# Nanobody design against a DUF695 domain-containing protein

The target is a DUF695 domain-containing protein from unclassified Pelagibacteraceae.

Target sequence, possibly a single domain: MNFVGTTTYEGTKKDADELYSMFKDDLAKCTSSFEWAHIREGKMIFIANVTDEEKFYALFEDQRSKDWNAKFNAKDEAWKLEKIM

Starting nanobody, numbered sequentially along the chain: DVQLVESGGGLVQAGGSLGLSCAASGTTKSFNSMGWYRQAPGKQREMVATSLSYGSAKYADSAKGRFTISRDNAKNTVYLQMNSLKPEDTAVYYCNYKRYKDVDDDEQYWGQGTQVTVSS

Backbone model:
Amino acid sequence: MNFVGTTTYEGTKKDADELYSMFKDDLAKCTSSFEWAHIREGKMIFIANVTDEEKFYALFEDQRSKDWNAKFNAKDEAWKLEKIM
Amino acid sequence: DVQLVESGGGLVQAGGSLGLSCAASGTTKSFNSMGWYRQAPGKQREMVATSLSYGSAKYADSAKGRFTISRDNAKNTVYLQMNSLKPEDTAVYYCNYKRYKDVDDDEQYWGQGTQVTVSS
């Protein structure tokens, strides 16, 4: 795993489930592993092994991402990971 | 559409340094790729260095250790610091901007180029 991120949003867990459904196939084009979970209503986390950083970044510029983010006032944070064990 | 303004080229003696700058304007996006390609007479255009807006930089083997790409995302500007220049670095240097649409599609924009000449 080389990336982790969180999204805080003004919506329900169902809204986050819908976001994942929209991008599941696209994520498969740029990650060898993508796992995510609800932290709570209005916050979710992902951890991934990104194999194509450029394609992964392109997902944030997809109009569907922008529309979802605007609708739910989403705030994204992401970090690169360095494996220590 | 994206417009690119390049600067910083010129004539320099071997072993010298030059800095290139490229500012992007127009319909830019937060996640993008900017970088530098070069083309010497009679040769194909080749990548020199590229940088994702919030991610990794990549360098051609010929540039590693001598050239450094950096960005100012607030200004949509990319910089190339070129040190230890060699006559083989003589080329027209082109700024490139890649605007992403989705996982499969992007649009590329090119500057008009700036001449770098390294005399022996």
């Amino acid at each position: 795993m080389n990336f982790v991120g969180t999204t805080t949003y003004e919506g329900t867990k169902k809204d986050a489930d819908e976001l994942y459904s929209m991008f599941k196939d696209d994520l498969a084009k740029c990650t060898s592993s993508f796992e995510w979970a609800h932290i709570r209503e209005g916050k979710m986390i992902f951890i991934a092994n990104v194999t194509d950083e450029e394609k992964f970044y392109a997902l944030f510029e997809d109009q569907r991402s922008k529309d979802w983010n605007a609708k739910f006032n989403a705030k994204d944070e992401a970090w690169k990971l360095e494996k220590i064990m | 559409d994206v417009q690119l303004v390049e600067s910083g080229g010129g004539l320099v003696q071997a072993g010298g340094s030059l800095g290139l700058s490229c500012a992007a304007s127009g319909t830019t996006k937060s996640f993008n790729s900017m970088g530098w390609y070069r083309q010497a007479p009679g040769k194909q255009r080749e990548m020199v260095a590229t940088s994702l807006s919030y991610g990794s930089a990549k360098y051609a083997d010929s540039a590693k250790g001598r050239f450094t790409i950096s960005r100012d995302n607030a200004k949509n500007t990319v910089y190339l610091q070129m040190n230890s220049l060699k006559p083989e670095d003589t080329a027209v240097y082109y700024c490139n901007y890649k605007r992403y649409k989705d996982v499969d599609d992007d649009e590329q924009y090119w500057g008009q180029g700036t001449q770098v000449t390294v005399s022996s």

Every structure and binding outcome here comes from computer prediction, not measurement.

## Candidate 1

Q: What happens when the starting nanobody, the first baseline, takes Leu52Ile and Tyr54Phe in CDR2 and Val103Phe in CDR3?

A: The predicted effect is strongly negative. Ile52 keeps leucine's contacts, but Phe54 stops packing against the target's Tyr57. The bulkier Phe103 adds contacts with the target's Cys30 and Asp62. Meanwhile, binder Ser56 loses its hydrogen bond to target Lys80, and binder Asp104 its salt bridge to target Lys29. These losses may outweigh the gains, though no single swap can be blamed.

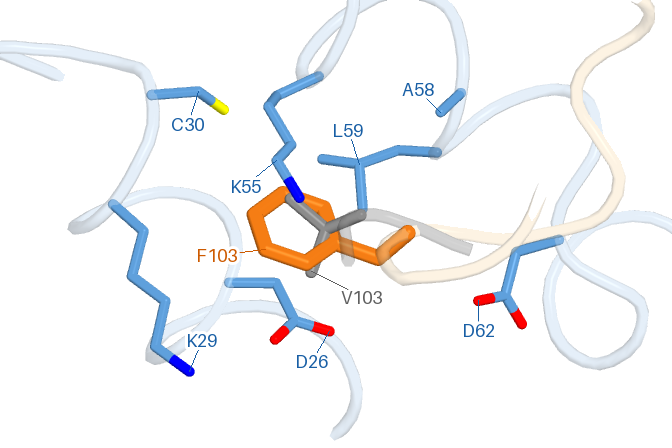
Val103Phe near target Asp26, Lys29, Cys30 and Asp62, with the old side chain gray, the new one orange and target residues blue. In every panel, a dashed line is a polar contact in that particular model; the text counts only contacts that most of the models share.

## Candidate 2

Q: How does the nanobody fare with Lys29Gly in CDR1?

A: It ranks higher and becomes the baseline. The binder's lysine rested against target Glu61, which glycine only grazes. Binder Tyr54 also stops packing against target Tyr57, and binder Ser56 loses its hydrogen bond to target Lys80. The contacts do not explain the gain, although glycine's flexibility might let the loop settle more comfortably.

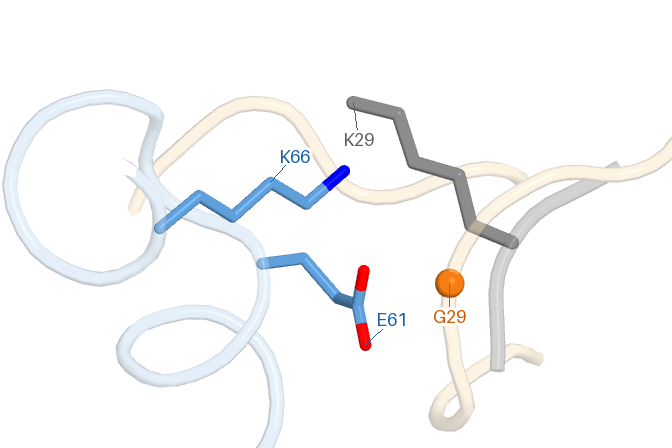
Lys29Gly with the target's Glu61 and Lys66.

## Candidate 3

Q: What follows from Ser56Thr in CDR2 together with Lys98Arg and Tyr100Leu in CDR3?

A: This candidate is far less likely to bind, by the model, and has no reliable placement on the target. In the baseline, Ser56 hydrogen-bonds to target Glu53 and Lys98 pairs with target Glu54. Tyr100 hydrogen-bonds to Glu54 too, while lying against target Ala58 and Glu61. The first two swaps preserve a hydroxyl and a positive charge, so the lost aromatic ring is a plausible suspect.

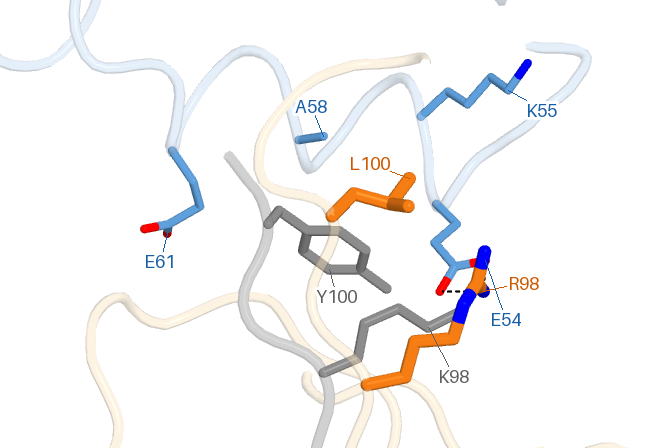
Tyr100Leu and Lys98Arg near the target's Glu54, Ala58 and Glu61.

## Candidate 4

Q: Do Phe31Val in CDR1 and Asp102Val in CDR3 help or hurt?

A: They are expected to hurt badly, and the modelled binding position becomes uncertain. Phe31 normally lies against the target's Tyr57, Phe60 and Glu61, a surface that the much smaller valine probably cannot cover. Replacing Asp102 removes a negative charge beside target Asp62, but any relief from repulsion is not enough to rescue the pair.

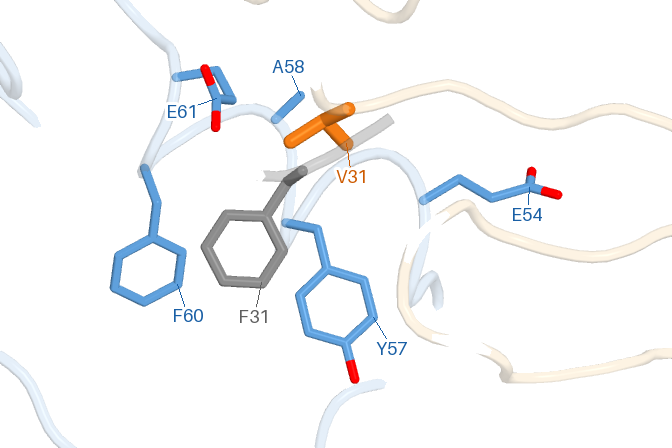
Phe31Val with the target's Tyr57, Phe60 and Glu61.

## Candidate 5

Q: Where does a candidate with Phe31Tyr and Asp102Gly rank?

A: It ranks lower than the baseline. Tyr31 retains phenylalanine's packing and its backbone hydrogen bond to target Glu61. Gly102 drops the charge near target Asp62 and only brushes that residue and Ala58. Next door, binder Val103 loses its backbone hydrogen bond to target Lys55. A looser CDR3 could be responsible, but so could tyrosine's added hydroxyl.

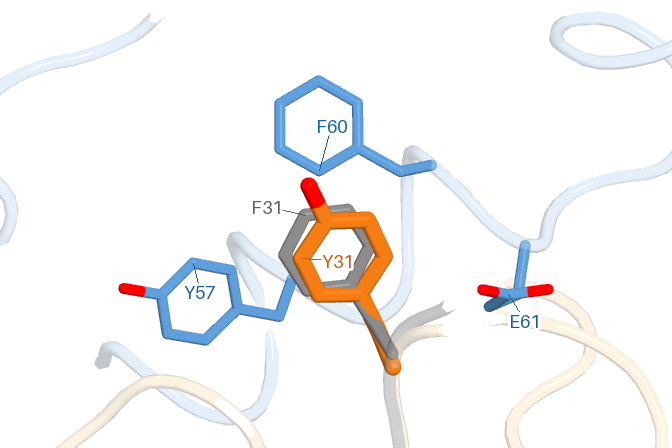
Phe31Tyr beside the target's Tyr57, Phe60 and Glu61.

## Candidate 6

Q: What is the effect of combining Phe31Arg, Tyr100Trp and Asp102Glu?

A: The predicted effect is negative and large, with no dependable docking. Arginine puts a flexible, charged chain where Phe31 met the target's aromatic Tyr57 and Phe60. Tryptophan needs more room than Tyr100 beside target Ala58, and glutamate preserves the negative charge that sat near target Asp62. Any of these could contribute.

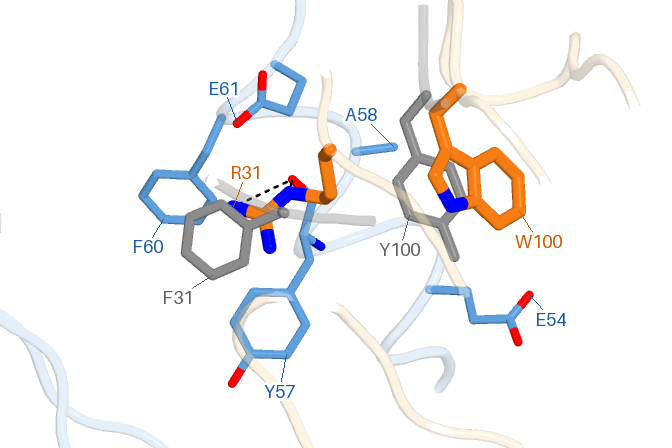
Phe31Arg and Tyr100Trp among the target's Glu54, Tyr57, Ala58, Phe60 and Glu61.

## Candidate 7

Q: How does the model judge Phe31Leu with the CDR3 swaps Lys101Gln and Val103Leu?

A: It finds binding much less likely and cannot place the nanobody with confidence. Lys101 only skimmed target residues 61 to 63, whereas Val103 nestled among target Asp26, Lys29, Lys55 and Leu59. Leucine keeps positions 31 and 103 hydrophobic but changes their shapes. Losing Phe31's flat ring against target Tyr57 and Phe60 is one possible cause.

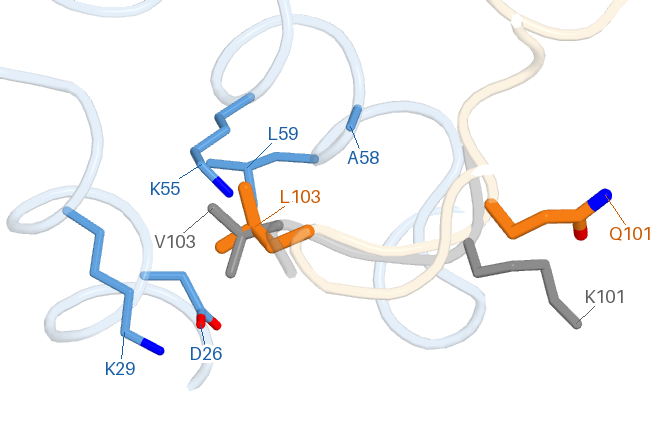
Val103Leu and Lys101Gln, with target Asp26, Lys29, Lys55 and Leu59.

## Candidate 8

Q: What do Tyr54Phe and Tyr100Ala do together?

A: They are expected to hurt severely, leaving no trustworthy model of the complex. Binder Tyr54 bonds to target Tyr57 through its backbone, which phenylalanine could in principle still do. Alanine, however, removes both the ring and the hydroxyl that Tyr100 presented to target Glu54, Ala58 and Glu61. That seems the greater loss, though neither swap is tested alone.

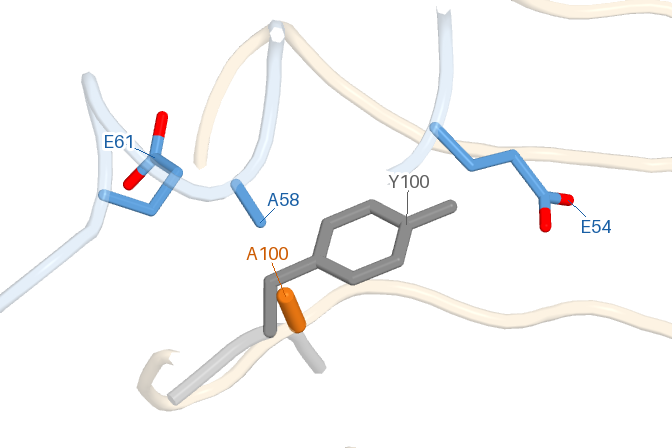
Tyr100Ala with the target's Glu54, Ala58 and Glu61.

## Candidate 9

Q: What does Ser56Thr do by itself?

A: The predicted effect is about neutral, and the baseline keeps serine. Threonine preserves both the backbone and side-chain hydrogen bonds to target Glu53. Its extra methyl group appears tolerated, which points toward the other swaps, or the combination, as the trouble in candidate 3.

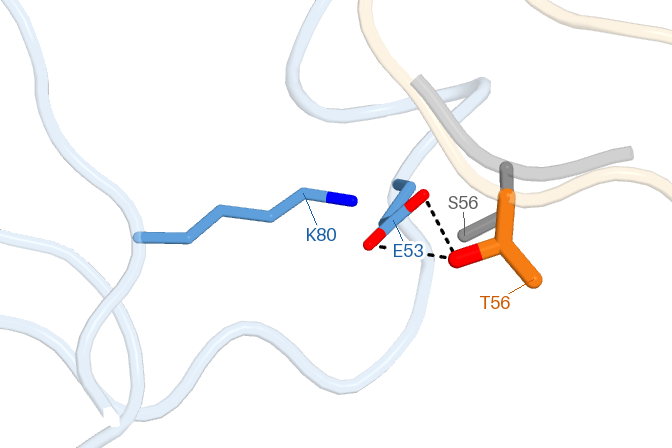
Ser56Thr near the target's Glu53 and Lys80.

## Candidate 10

Q: How does the CDR1 swap Thr28Ile fare alongside Ser56Trp and Asp102Tyr?

A: The trio ranks far lower, and where it would sit on the target is unclear. Thr28 had no consistent target contact to lose. Tryptophan replaces the small hydroxyl that bonded to target Glu53, while tyrosine puts a large ring in place of the charge near target Asp62. Crowding at either site is plausible.

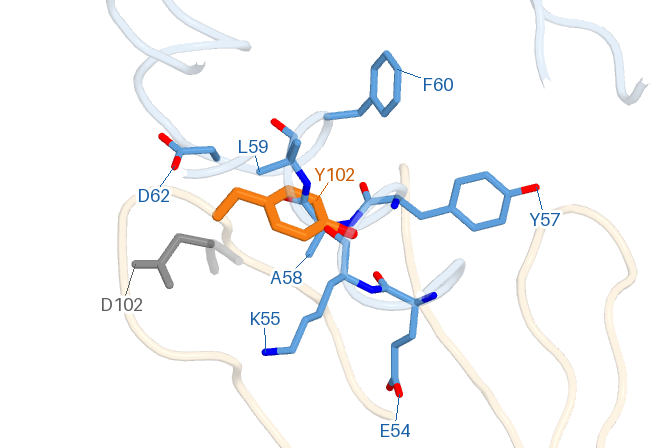
Asp102Tyr laid onto the earlier design's pose, with target Ala58, Leu59 and Asp62.

## Candidate 11

Q: What is predicted for Phe31Leu, Ser56Asn and Val103Thr?

A: Binding is far less likely, by the model, which offers no convincing arrangement. Leucine removes the ring that met target Tyr57 and Phe60. Asparagine can donate hydrogen bonds but may not match serine's geometry at target Glu53. Threonine brings polarity to where Val103 touched target Leu59. Three contact points change at once, so their effects cannot be separated.

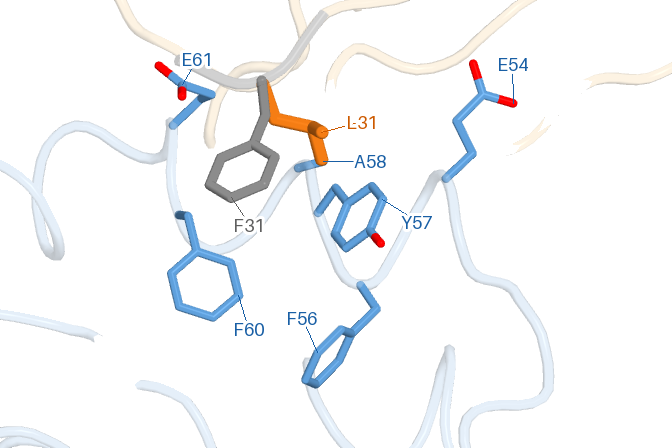
Phe31Leu laid onto the earlier design's pose, with target Tyr57, Phe60 and Glu61.

## Candidate 12

Q: What results from Phe31Val, Ser56Arg and Val103Glu?

A: A steep drop in rank follows, and the binding geometry is unresolved. The new charges might look complementary, since Ser56 faced target Glu53 and Val103 touched target Lys29 and Lys55. Yet arginine is much longer than serine, and glutamate would also be near target Asp26 and the hydrophobic Leu59. Valine again takes away the ring at position 31.

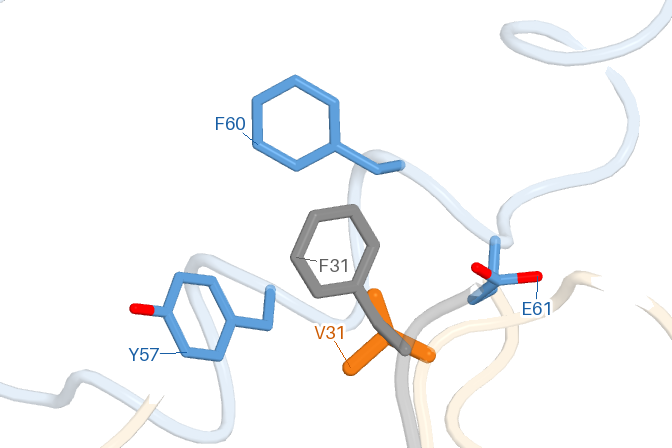
Phe31Val laid onto the earlier design's pose, with target Tyr57, Phe60 and Glu61.

## Candidate 13

Q: What changes with Ser56Val alone?

A: This swap is expected to hurt greatly. Both hydrogen bonds to target Glu53 disappear, and valine makes only glancing contact with target Glu53 and Lys80. Valine is nearly the shape of the tolerated threonine, with a methyl in place of the hydroxyl. The comparison strongly suggests that the hydroxyl is what matters here.

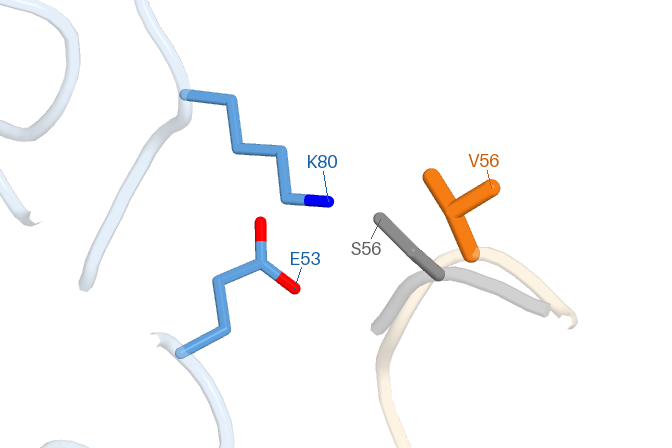
Ser56Val near the target's Glu53 and Lys80.

## Candidate 14

Q: How do Ser30Arg in CDR1 and Lys101Ile in CDR3 compare with the baseline?

A: Their predicted effect is positive, and both are carried forward. Arg30 keeps serine's backbone hydrogen bond to target Glu61, and its long, positive side chain adds a salt bridge to target Asp76. Ile101, like the lysine before it, hardly meets target Glu61, Asp62 and Gln63. The new salt bridge is the most visible explanation, but a contribution from isoleucine cannot be excluded.

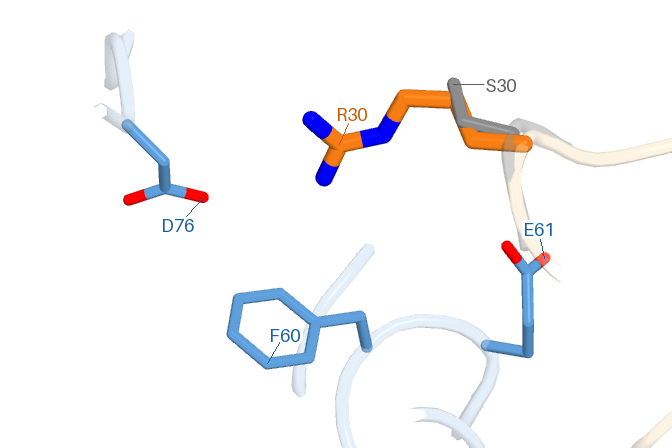
Ser30Arg with the target's Phe60, Glu61 and Asp76.

## Candidate 15

Q: What does Val103Leu do on its own?

A: The candidate ranks about level with the baseline, so valine stays. Leucine packs against the same target residues: Asp26, Lys29, Lys55 and Leu59. The backbone hydrogen bond to Lys55 is lost, as is binder Asp104's salt bridge to target Lys29. The site seems to accept either aliphatic side chain, with little predicted cost from those lost bonds.

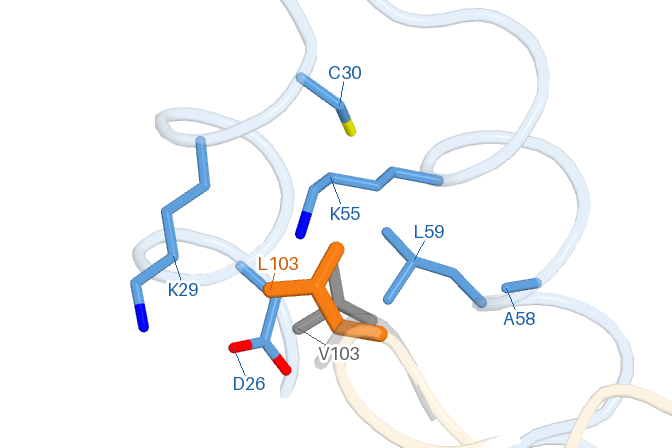
Val103Leu among the target's Asp26, Lys29, Lys55 and Leu59.

## Candidate 16

Q: What happens when CDR3 takes Lys98Arg, Tyr100Phe and Asp102Asn?

A: The nanobody is more likely to bind, by the model, and all three swaps are kept. Arg98 maintains the salt bridge to target Glu54. Phe100 loses tyrosine's hydrogen bond and packing with Glu54 but still lies against target Ala58 and Glu61. Asn102, similar in size to aspartate but neutral, only lightly touches target Ala58 and Asp62.

Relieving repulsion from Asp62 while keeping a ring at position 100 may explain the gain, though no swap is isolated. The gain comes even though binder Arg30 loses its salt bridge to target Asp76.

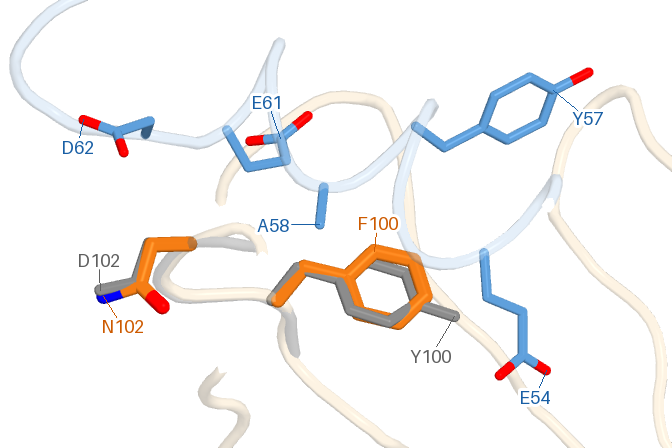
Tyr100Phe and Asp102Asn with the target's Glu54, Ala58, Glu61 and Asp62.

## The final design

Candidate 16 is the best overall, carrying Lys29Gly, Ser30Arg, Lys98Arg, Tyr100Phe, Lys101Ile and Asp102Asn. It ranks far higher than the starting nanobody, and its interface is predicted with confidence.

Final sequence: DVQLVESGGGLVQAGGSLGLSCAASGTTGRFNSMGWYRQAPGKQREMVATSLSYGSAKYADSAKGRFTISRDNAKNTVYLQMNSLKPEDTAVYYCNYRRFINVDDDEQYWGQGTQVTVSS

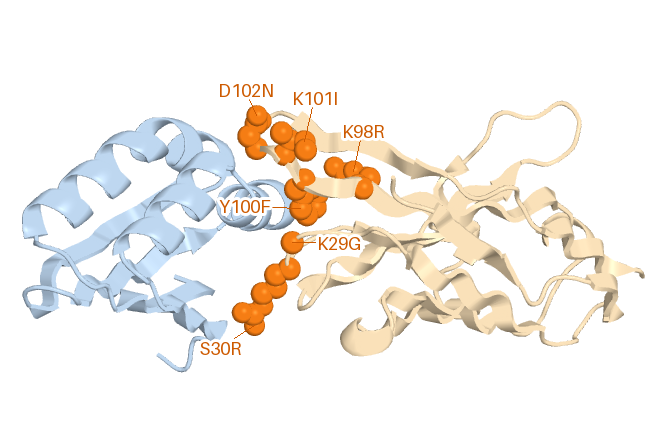
The whole final complex, with the target pale blue, the binder pale orange and the side chains that differ from the start as orange spheres.

## What the target wants from a binder

The predictions favor a binder that covers the target's largely helical, acidic stretch from Glu53 to Asp62. Binder Phe31 lies against target Tyr57, Phe60 and Glu61, and binder Phe100 against Ala58 and Glu61. Binder Leu52 adds packing against target Glu53, Glu54 and Tyr57. At binder position 103, valine or leucine suits the patch around target Leu59.

Among polar contacts, the clearest preference is for a small hydroxyl side chain, serine or threonine, at binder position 56 facing target Glu53. Positive residues at binder positions 58 and 98 pair with target Glu54, and binder Asp104 pairs with target Lys29. The backbones of binder residues 30, 31, 54 and 103 supply further hydrogen bonds. Glycine is favored over lysine at binder position 29, while Arg30, Ile101 and the neutral Asn102 have support only in combination.

The predictions argue against removing the hydroxyl at position 56. More tentatively, because these swaps always come with others, they discourage replacing Phe31, losing or enlarging the ring at position 100, putting a polar or aromatic residue at 103, and keeping a negative charge at 102 beside the target's Asp62.